# Reshaping a minibinder for a BamD-like protein

The target was an outer membrane lipoprotein BamD-like domain-containing protein from a Flavobacteriales bacterium, possibly just one domain of it. Its binding site was formed mostly by helices, with a few loop residues.

Target sequence: MKKIKLIILLIFSLNFAFCSNSLKEIRDLYYKVNLEEKELKDFENYLLNNVKTTNPELEGYKAVLWFLKARDYYNPYKKYESFTKGKKELEFILKKYPNNIELHFLRLTIQDNLPSFLGYNNNISEDEKFIKEKVKEIKNDPDLVQRIVEYLAQKK

Starting 63-residue minibinder: RRRRRRRRRKKKMKKMLKNWKKKNKGGIFFLFDEDFADVMAVLLMILAEEEDEEERKKKKKKR

Backbone model:
């Protein structure tokens, strides 16, 4: 009887800890892939296999995968198609969750670094302003706060 | 008239590409590289030429 209760408690604790850490791991992998320190396929596999429930941030990182694929594809038409898909997906998700700080930060990092002739650069000032105002309101995510502050400091 | 528009489009694209490359040479966050920008610039000019050609064919058919 006591061993069965302990096993159930252990299983519950393992599941809880696993779910609590997933965003930081997603952000770490995104940054590593962006810097070409990790392969894109590893990040894509992680997103597909390690996230059980949908949330706004996961939808955002799945949209960002399309921009990274656009970087990696050799075929010019696949590059453009992937860029267009990423833009469509990211804008759709931001309409769905217009007050999500991480989604605005993701769009800022994409638009700020895209060639301007692609025409996906109209939200940079908007997103920067939103993030600067909202970062003060983040209470339990020091990882995201640090990434936002470091990014904004590097721009200036 | 078509050559003039095409030449203006090429000049504008070359200028935008040059400015972007300057910005990203000292860049802080390296999501996209110069090869990506070069490939996309060429593709967009090709697509613009194809749209101009289709527009010309539609105008000829209407007459």
């Amino acid at each position: 009887m006591k061993k069965i209760k302990l096993i159930i408690l252990l299983i519950f604790s393992l599941n809880f800890a696993f779910c609590s850490n997933s965003l930081k791991e997603i952000r770490d992998l995104y940054y590593k892939v962006n810097l070409e320190e990790k392969e894109l396929k590893d990040f894509e596999n992680y997103l597909l296999n390690n996230v059980k429930t949908t949330n706004p941030e996961l939808e955002g990182y799945k949209a960002v995968l399309w921009f990274l694929k656009a970087r990696d594809y050799y075929n010019p038409y696949k590059k453009y198609e992937s860029f267009t898909k990423g833009k469509k997906e990211l804008e759709f998700i931001l309409k769905k969750y217009p007050n999500n700080i991480e989604l605005h930060f993701l769009r800022l990092t994409i638009q700020d670094n895209l060639p301007s002739f692609l025409g996906y650069n109209n939200n940079i000032s908007e997103d920067e302003k939103f993030i600067k105002e909202k970062v003060k309101e983040i209470k339990n995510d020091p990882d995201l706060v640090q990434r936002i502050v470091e990014y904004l400091a590097q721009k200036k | 008239r078509r050559r003039r528009r095409r030449r203006r489009r090429k000049k504008k694209m070359k200028k935008m590409l040059k400015n972007w490359k300057k910005k990203n040479k000292g860049g802080i966050f390296f999501l996209f590289d110069e090869d990506f920008a070069d490939v996309m610039a060429v593709l967009l000019m090709i697509l613009a030429e194809e749209e101009d050609e289709e527009e010309r064919k539609k105008k000829k058919k209407k007459r």

Every structure and outcome here is a model's prediction, untested at the bench. A script made each variant from the best design so far, called the parent. The starting binder could not be placed reliably on the target.

## p.Phe29Tyr and p.Met40Phe

This pair weakened predicted affinity. It added a hydroxyl to a ring in the binder's loop and replaced a flexible methionine in helix 2 with a rigid ring. Neither parent nor variant had a dependable pose, so contacts could not explain the decline.

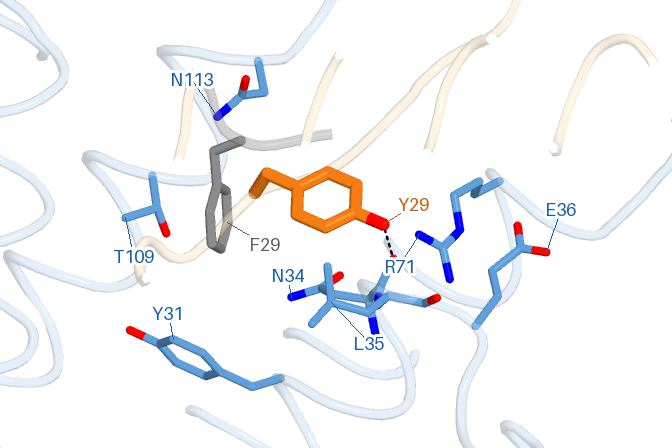
The p.Phe29Tyr swap, old side chain in gray and new in orange, with target residues including Tyr31, Asn34 and Asn113 in blue. Throughout, dashed lines are the polar contacts of just the one model drawn; some don't hold up in repeat predictions, and the text doesn't count them.

## p.Leu31Lys and p.Leu44Glu

In silico, this variant's affinity declined relative to the parent. Two binder leucines, in the loop and helix 2, became charged. Losing greasy surface may have hurt, but there was still no trustworthy pose to inspect.

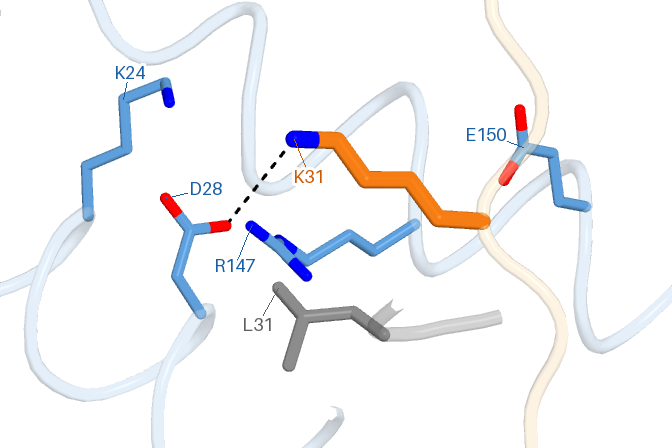
The p.Leu31Lys swap, with the old binder laid onto the new pose, near target Lys24, Asp28, Arg147 and Glu150.

## p.Ala37Asn and p.Ala41Leu

Modeling suggested that these swaps loosened binding. Both enlarged small alanines in the binder's helix 2. Placement remained uncertain, leaving the cause open, and the starting design stayed the parent.

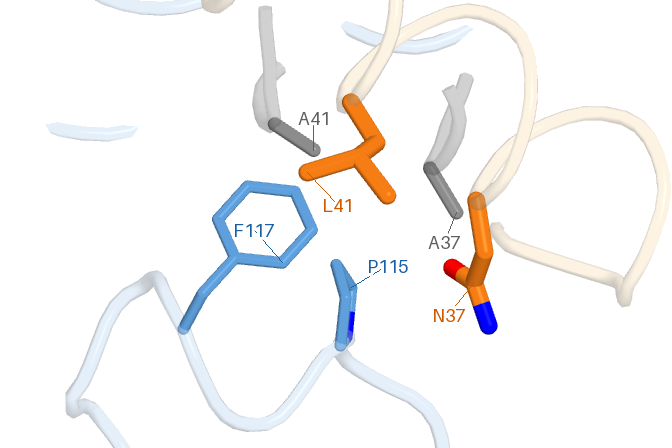
The p.Ala37Asn and p.Ala41Leu swaps beside target Pro115 and Phe117.

## p.Met16Glu and p.Ile46Val

Our calculations indicated that this pair favored complex formation, and it was carried forward. The binder now had a credible pose. Its Glu16, in helix 1, hydrogen-bonded to target Ser116 and the backbone of Phe117, while also resting against Phe117. Binder Val46, in helix 2, only grazed target Tyr77. A carboxylate accepts hydrogen bonds far better than methionine does, making Glu16 a plausible contributor, though neither swap was tried alone.

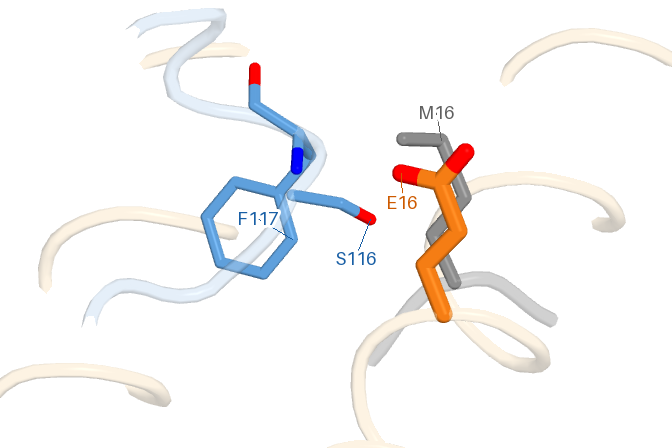
The p.Met16Glu swap beside target Ser116 and Phe117.

## p.Met13Glu, p.Phe30Arg, p.Phe36Ile and p.Met40Gln

Computed for these swaps: far weaker binding. The pose was no longer dependable. In the parent, binder Met13 had leaned on target Phe117, and the backbone of binder Phe30 had hydrogen-bonded to target Arg71. From helix 2, Phe36 had met target Ala70, Leu114 and Leu118, and Met40 had met target Lys79, Tyr80, Phe83 and Leu118. Removing so much nonpolar surface at once probably undermined the interface.

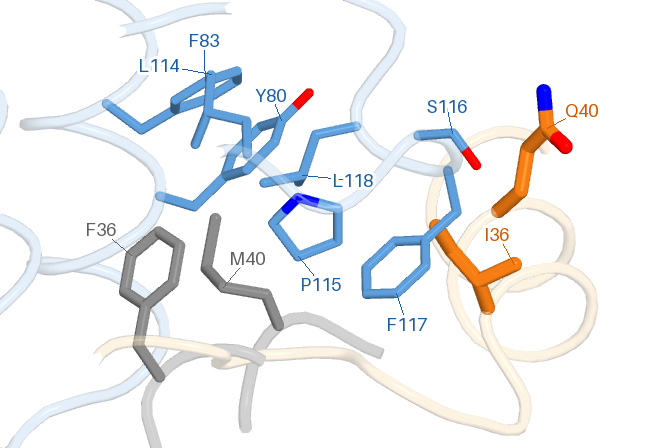
The p.Phe36Ile and p.Met40Gln swaps laid onto the parent's pose, with target residues including Tyr80, Phe83, Leu114 and Leu118.

## p.Met13Ile and p.Leu31Met

These swaps improved predicted affinity and were kept. Binder Ile13 preserved the contact with target Phe117. In the loop, Leu31 had touched target Ile110, whereas Met31 also reached target Tyr30, Phe67 and Leu68, and its backbone hydrogen bond moved from target Arg71 to Asn34. The longer, unbranched chain may have fitted this hydrophobic patch better, although Ile13 could share the credit.

Nearby, binder Phe32 gained contact with target Ile110, binder Phe29 left target Tyr31, and binder Phe30 lost its backbone bond to target Arg71.

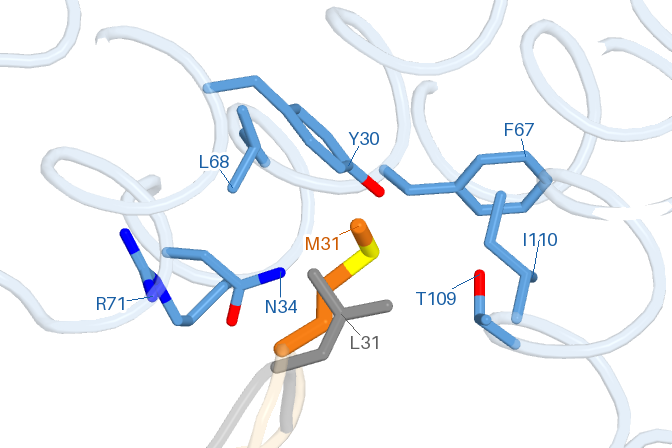
The p.Leu31Met swap among target residues including Tyr30, Phe67, Leu68 and Ile110.

## p.Phe32Arg and p.Ala41Leu

In silico, this variant's affinity fell far below the parent's, and its placement became uncertain. The binder's Phe32 had nestled against target Phe67, Ile110, Asn113 and Leu114, a largely nonpolar setting that likely suited arginine poorly. Binder Ala41 had sat against target Phe117, where leucine may have been too bulky.

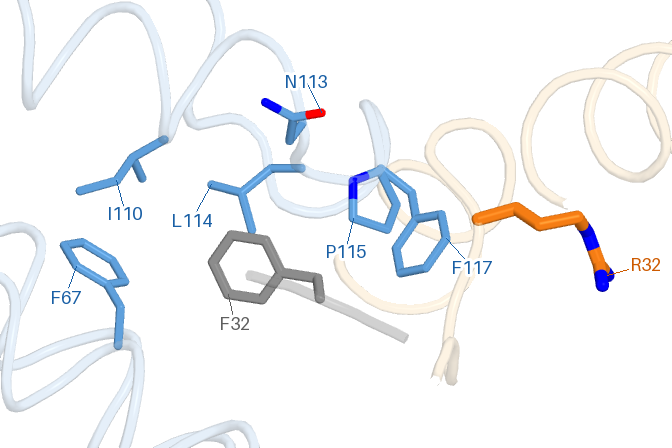
The p.Phe32Arg swap laid onto the parent's pose, with target residues including Phe67, Ile110 and Leu114.

## p.Arg6Met, p.Asn19Glu and p.Leu44Met

The modeled complex suggested that this trio tightened binding, and the variant became the parent. Binder positions 6 and 19, in helix 1, had no lasting target contact before or after. Binder Met44 met target Tyr80, Phe117 and Leu118, just as leucine had. Meanwhile, binder Glu16 lost its hydrogen bond to target Ser116, and binder Met40 lost touch with target Phe83. Methionine's flexibility may have eased the fit at 44, but the contacts did not explain the gain.

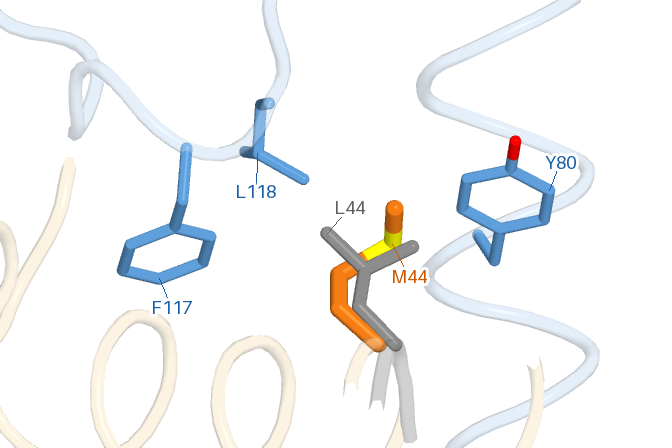
The p.Leu44Met swap beside target Tyr80, Phe117 and Leu118.

## p.Phe32Tyr and p.Phe36Val

Our calculations indicated that this pair strongly disfavored complex formation, leaving no reliable pose. Binder Tyr32 added a hydroxyl to a ring that had lain against target Phe67, Ile110 and Leu114. Binder Val36 offered much less bulk where phenylalanine had reached target Ala70, Leu114 and Leu118. A buried polar group, a cavity or both could have been responsible.

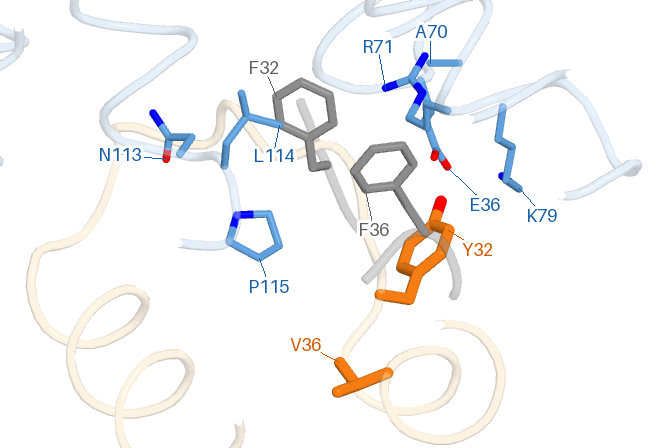
The p.Phe32Tyr and p.Phe36Val swaps laid onto the parent's pose, with target residues including Ala70, Asn113 and Leu114.

## p.Trp20Leu and p.Phe30Gln

The computed result was much weaker binding, with no convincing placement. Trp20, in the binder's helix 1, had rested on target Pro115 and hydrogen-bonded to the backbone of target Asn113. Leucine has neither the broad ring nor its NH donor. Binder Phe30 had only brushed target Asn34, Leu35 and Glu36, so losing tryptophan seemed the likelier cause, though it was not isolated.

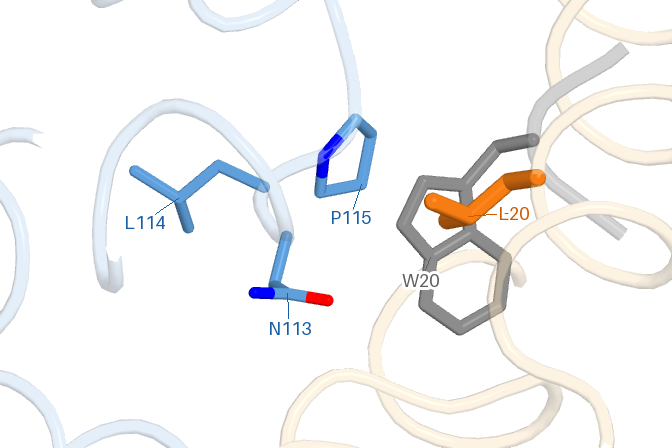
The p.Trp20Leu swap beside target Asn113, Leu114 and Pro115.

## p.Phe29Ser, p.Val39Asp, p.Ala41Leu and p.Arg63Gln

This set sharply weakened predicted affinity. Binder Phe29 had by now covered target Tyr31, Asn34, Thr109 and Asn113, while serine scarcely reached Asn34. Binder Val39 had touched target Pro76 and Lys79; aspartate formed a salt bridge with Lys79 but gave up Pro76. Binder Leu41 made less contact with target Phe117 than alanine had, and the binder's terminal position 63 stayed unengaged. The salt bridge apparently could not offset the lost packing.

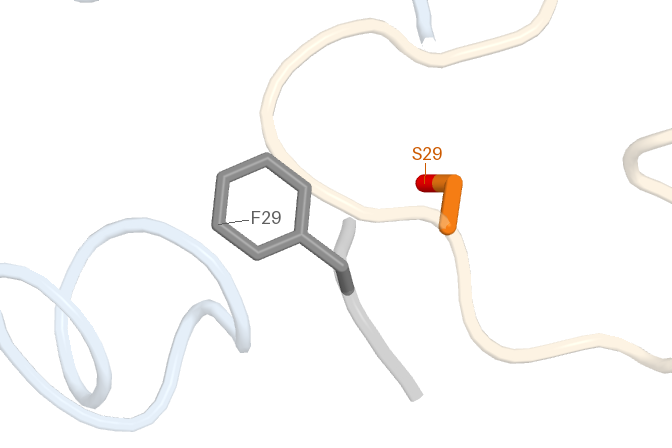
The p.Phe29Ser swap, with the old binder laid onto the new pose and no target residue close enough to draw.

## p.Glu16Arg and p.Asp33Leu

In silico, affinity dropped steeply relative to the parent, and the pose became unreliable. Asp33, in the binder's loop, had sat near the similarly charged target Glu36, so leucine might have relieved repulsion. However, binder Glu16 had lain against target Ser116 and Phe117 and hydrogen-bonded to the latter's backbone. Arginine, a donor rather than an acceptor, probably could not take over that role. Either swap may have contributed.

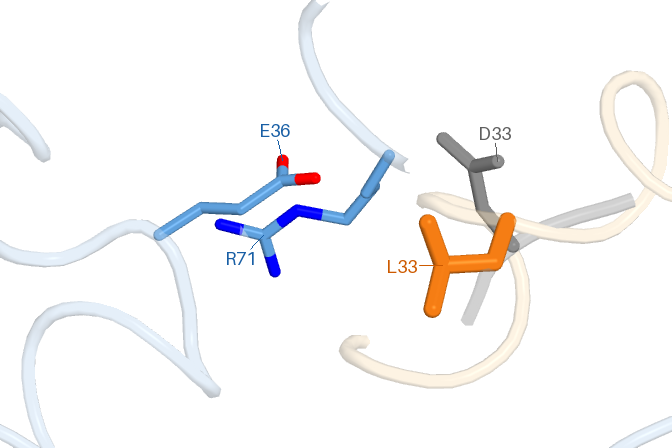
The p.Asp33Leu swap laid onto the parent's pose, beside target Glu36 and Arg71.

## p.Ile13Tyr and p.Phe30Met

The modeled complex suggested that this pair loosened binding. Binder Tyr13 still met target Phe117. Binder Met30 replaced phenylalanine's glancing contacts with packing against target Leu35 and a backbone hydrogen bond to target Asn34, but neighboring Met31 stopped packing against Asn34. The loop may have shifted unfavorably, or tyrosine fitted less well; the contacts did not settle it.

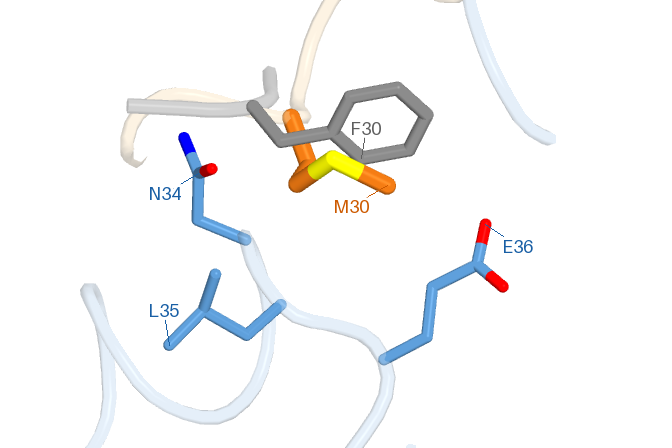
The p.Phe30Met swap beside target Asn34, Leu35 and Glu36.

## p.Arg7Glu, p.Lys23Arg, p.Phe29Ser and p.Leu43Val

Our calculations indicated that these swaps favored complex formation, and all were kept. Several contacts nevertheless disappeared. Binder Arg23 gave up lysine's salt bridge and hydrogen bond with target Asp112 and merely skimmed target Leu114. Binder Ser29 traded broad packing for faint contact with target Asn34 and Leu35, and binder Ile28 left target Gln154. Binder Val43 retained target Pro76 and Tyr80 but lost Tyr77, while binder position 7 remained unengaged.

In return, binder Asp35 gained a salt bridge to target Lys79, and binder Met40 regained target Phe83. Binder Phe30 now covered the patch that Phe29 had vacated. Helix 2 and the loop may have seated better together, though no single swap could be credited.

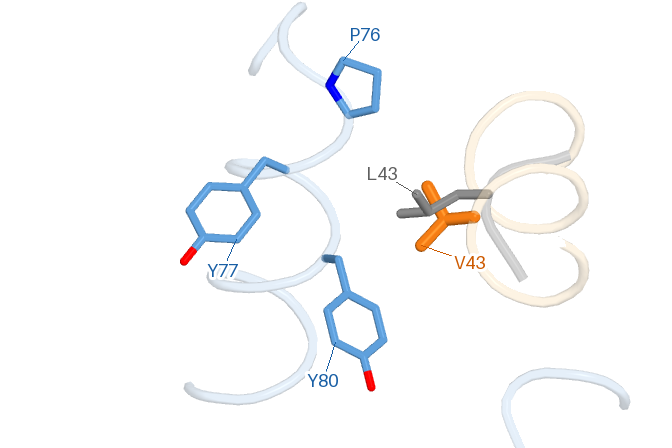
The p.Leu43Val swap beside target Pro76, Tyr77 and Tyr80.

## p.Ile13Gln, p.Met31Arg, p.Phe36Leu and p.Ala37Leu

Computed for this set: far weaker binding. No dependable pose remained. Binder Ile13, a partner of target Phe117, turned polar, and binder Met31 became charged where it had met target Tyr30, Phe67, Leu68 and Ile110. Binder Phe36 lost its ring, while binder Ala37, only lightly touching target Pro115 and Phe117, grew. Disrupted hydrophobic packing was the likely common thread.

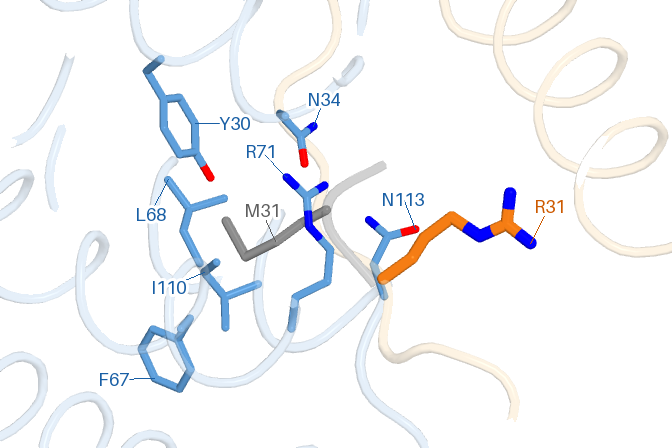
The p.Met31Arg swap among target residues including Tyr30, Phe67, Leu68 and Ile110.

## p.Leu47Lys and p.Arg56Glu

These helix 2 swaps left predicted affinity about as it was, and were not kept. Binder Lys47 lay against target Tyr80 as leucine had, plausibly using the hydrocarbon part of its side chain. Binder position 56 made no persistent target contact with either charge.

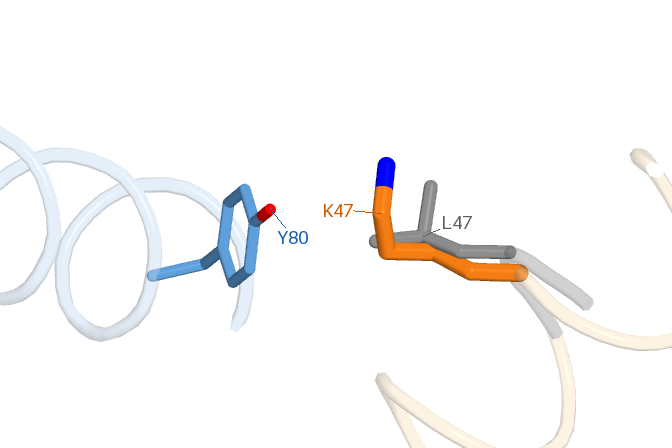
The p.Leu47Lys swap beside target Tyr80.

## p.Lys25Glu and p.Lys57Glu

In silico, this variant's affinity was on par with the parent, which stayed in place. Neither binder position, 25 in the loop or 57 in helix 2, engaged the target consistently before or after, which probably explained why reversing their charges mattered so little.

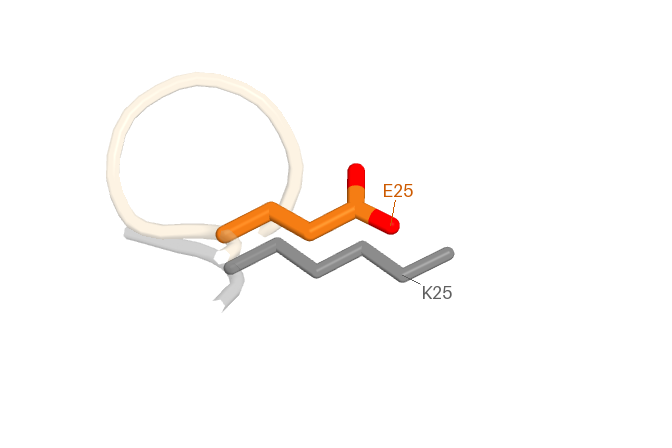
The p.Lys25Glu swap, with no target residue close enough to draw.

## p.Lys22Arg and p.Val39Ala

The modeled complex suggested essentially unchanged binding, so the parent was retained. Binder position 22, in helix 1, stayed out of steady contact, and binder Ala39 still reached target Pro76 and Lys79. Target Arg71 gained a hydrogen bond with the backbone of binder Met31 and contact with binder Asp33. However, binder Asp35 lost its salt bridge to target Lys79, and binder Met40 lost target Phe83. These shifts may have canceled out.

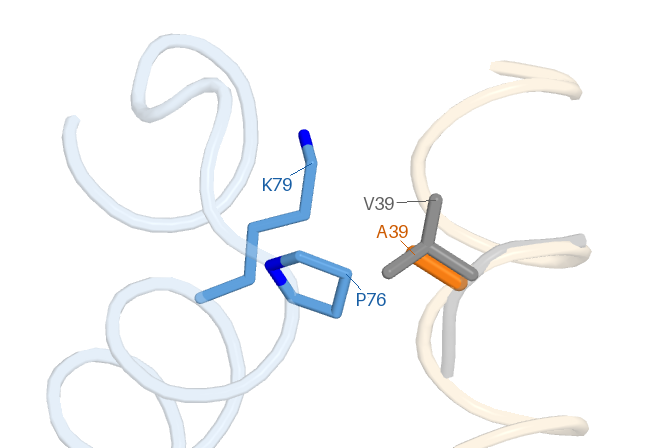
The p.Val39Ala swap beside target Pro76 and Lys79.

## The best design

The best design was the variant that added p.Arg7Glu, p.Lys23Arg, p.Phe29Ser and p.Leu43Val. It also inherited p.Met16Glu, p.Ile46Val, p.Met13Ile, p.Leu31Met, p.Arg6Met, p.Asn19Glu and p.Leu44Met. Its predicted binding was far better than the starting design's, and its interface was modeled with confidence.

Final sequence: RRRRRMERRKKKIKKELKEWKKRNKGGISFMFDEDFADVMAVVMMVLAEEEDEEERKKKKKKR

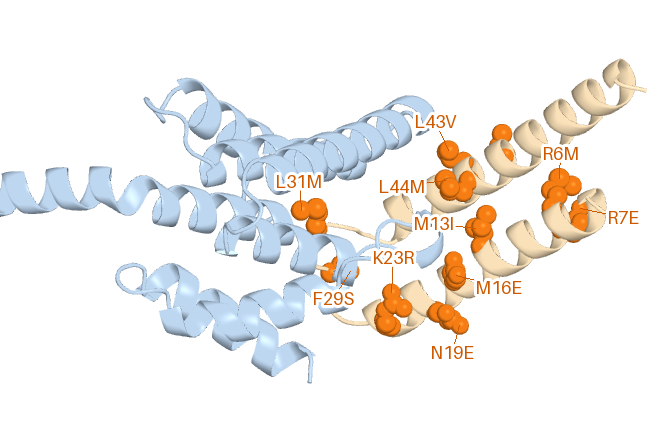
The whole final complex, with the target in pale blue, the binder in pale orange and side chains that differ from the start as orange spheres.

## What this target wants from a binder

The predictions favored a broad hydrophobic interface with a few polar anchors. Because swaps always came in groups, each position's preference is an inference.

In the binder's loop, they favored flexible Met31 and aromatic Phe32 against target Phe67 and Ile110, with Phe30 covering target Tyr30 and Tyr31. In helix 2, they favored a full ring at 36 against target Ala70, Leu114 and Leu118, and methionines at 40 and 44 against target Tyr80, Phe117 and Leu118. Compact nonpolar residues suited binder positions 37, 39, 41 and 43, while binder Asp35 paired with target Lys79. In helix 1, Ile13 and Leu17 covered target Phe117, and binder Arg9, Glu16 and Trp20 hydrogen-bonded to the target's backbone.

The predictions disfavored variants that put charge at binder positions 31 or 32, shrank Phe36, replaced Trp20, reversed Glu16's charge or put leucine at 41. Charge changes were tolerated at binder position 47 and at unengaged positions such as 25, 56 and 57. Above all, the models favored keeping the central nonpolar packing intact.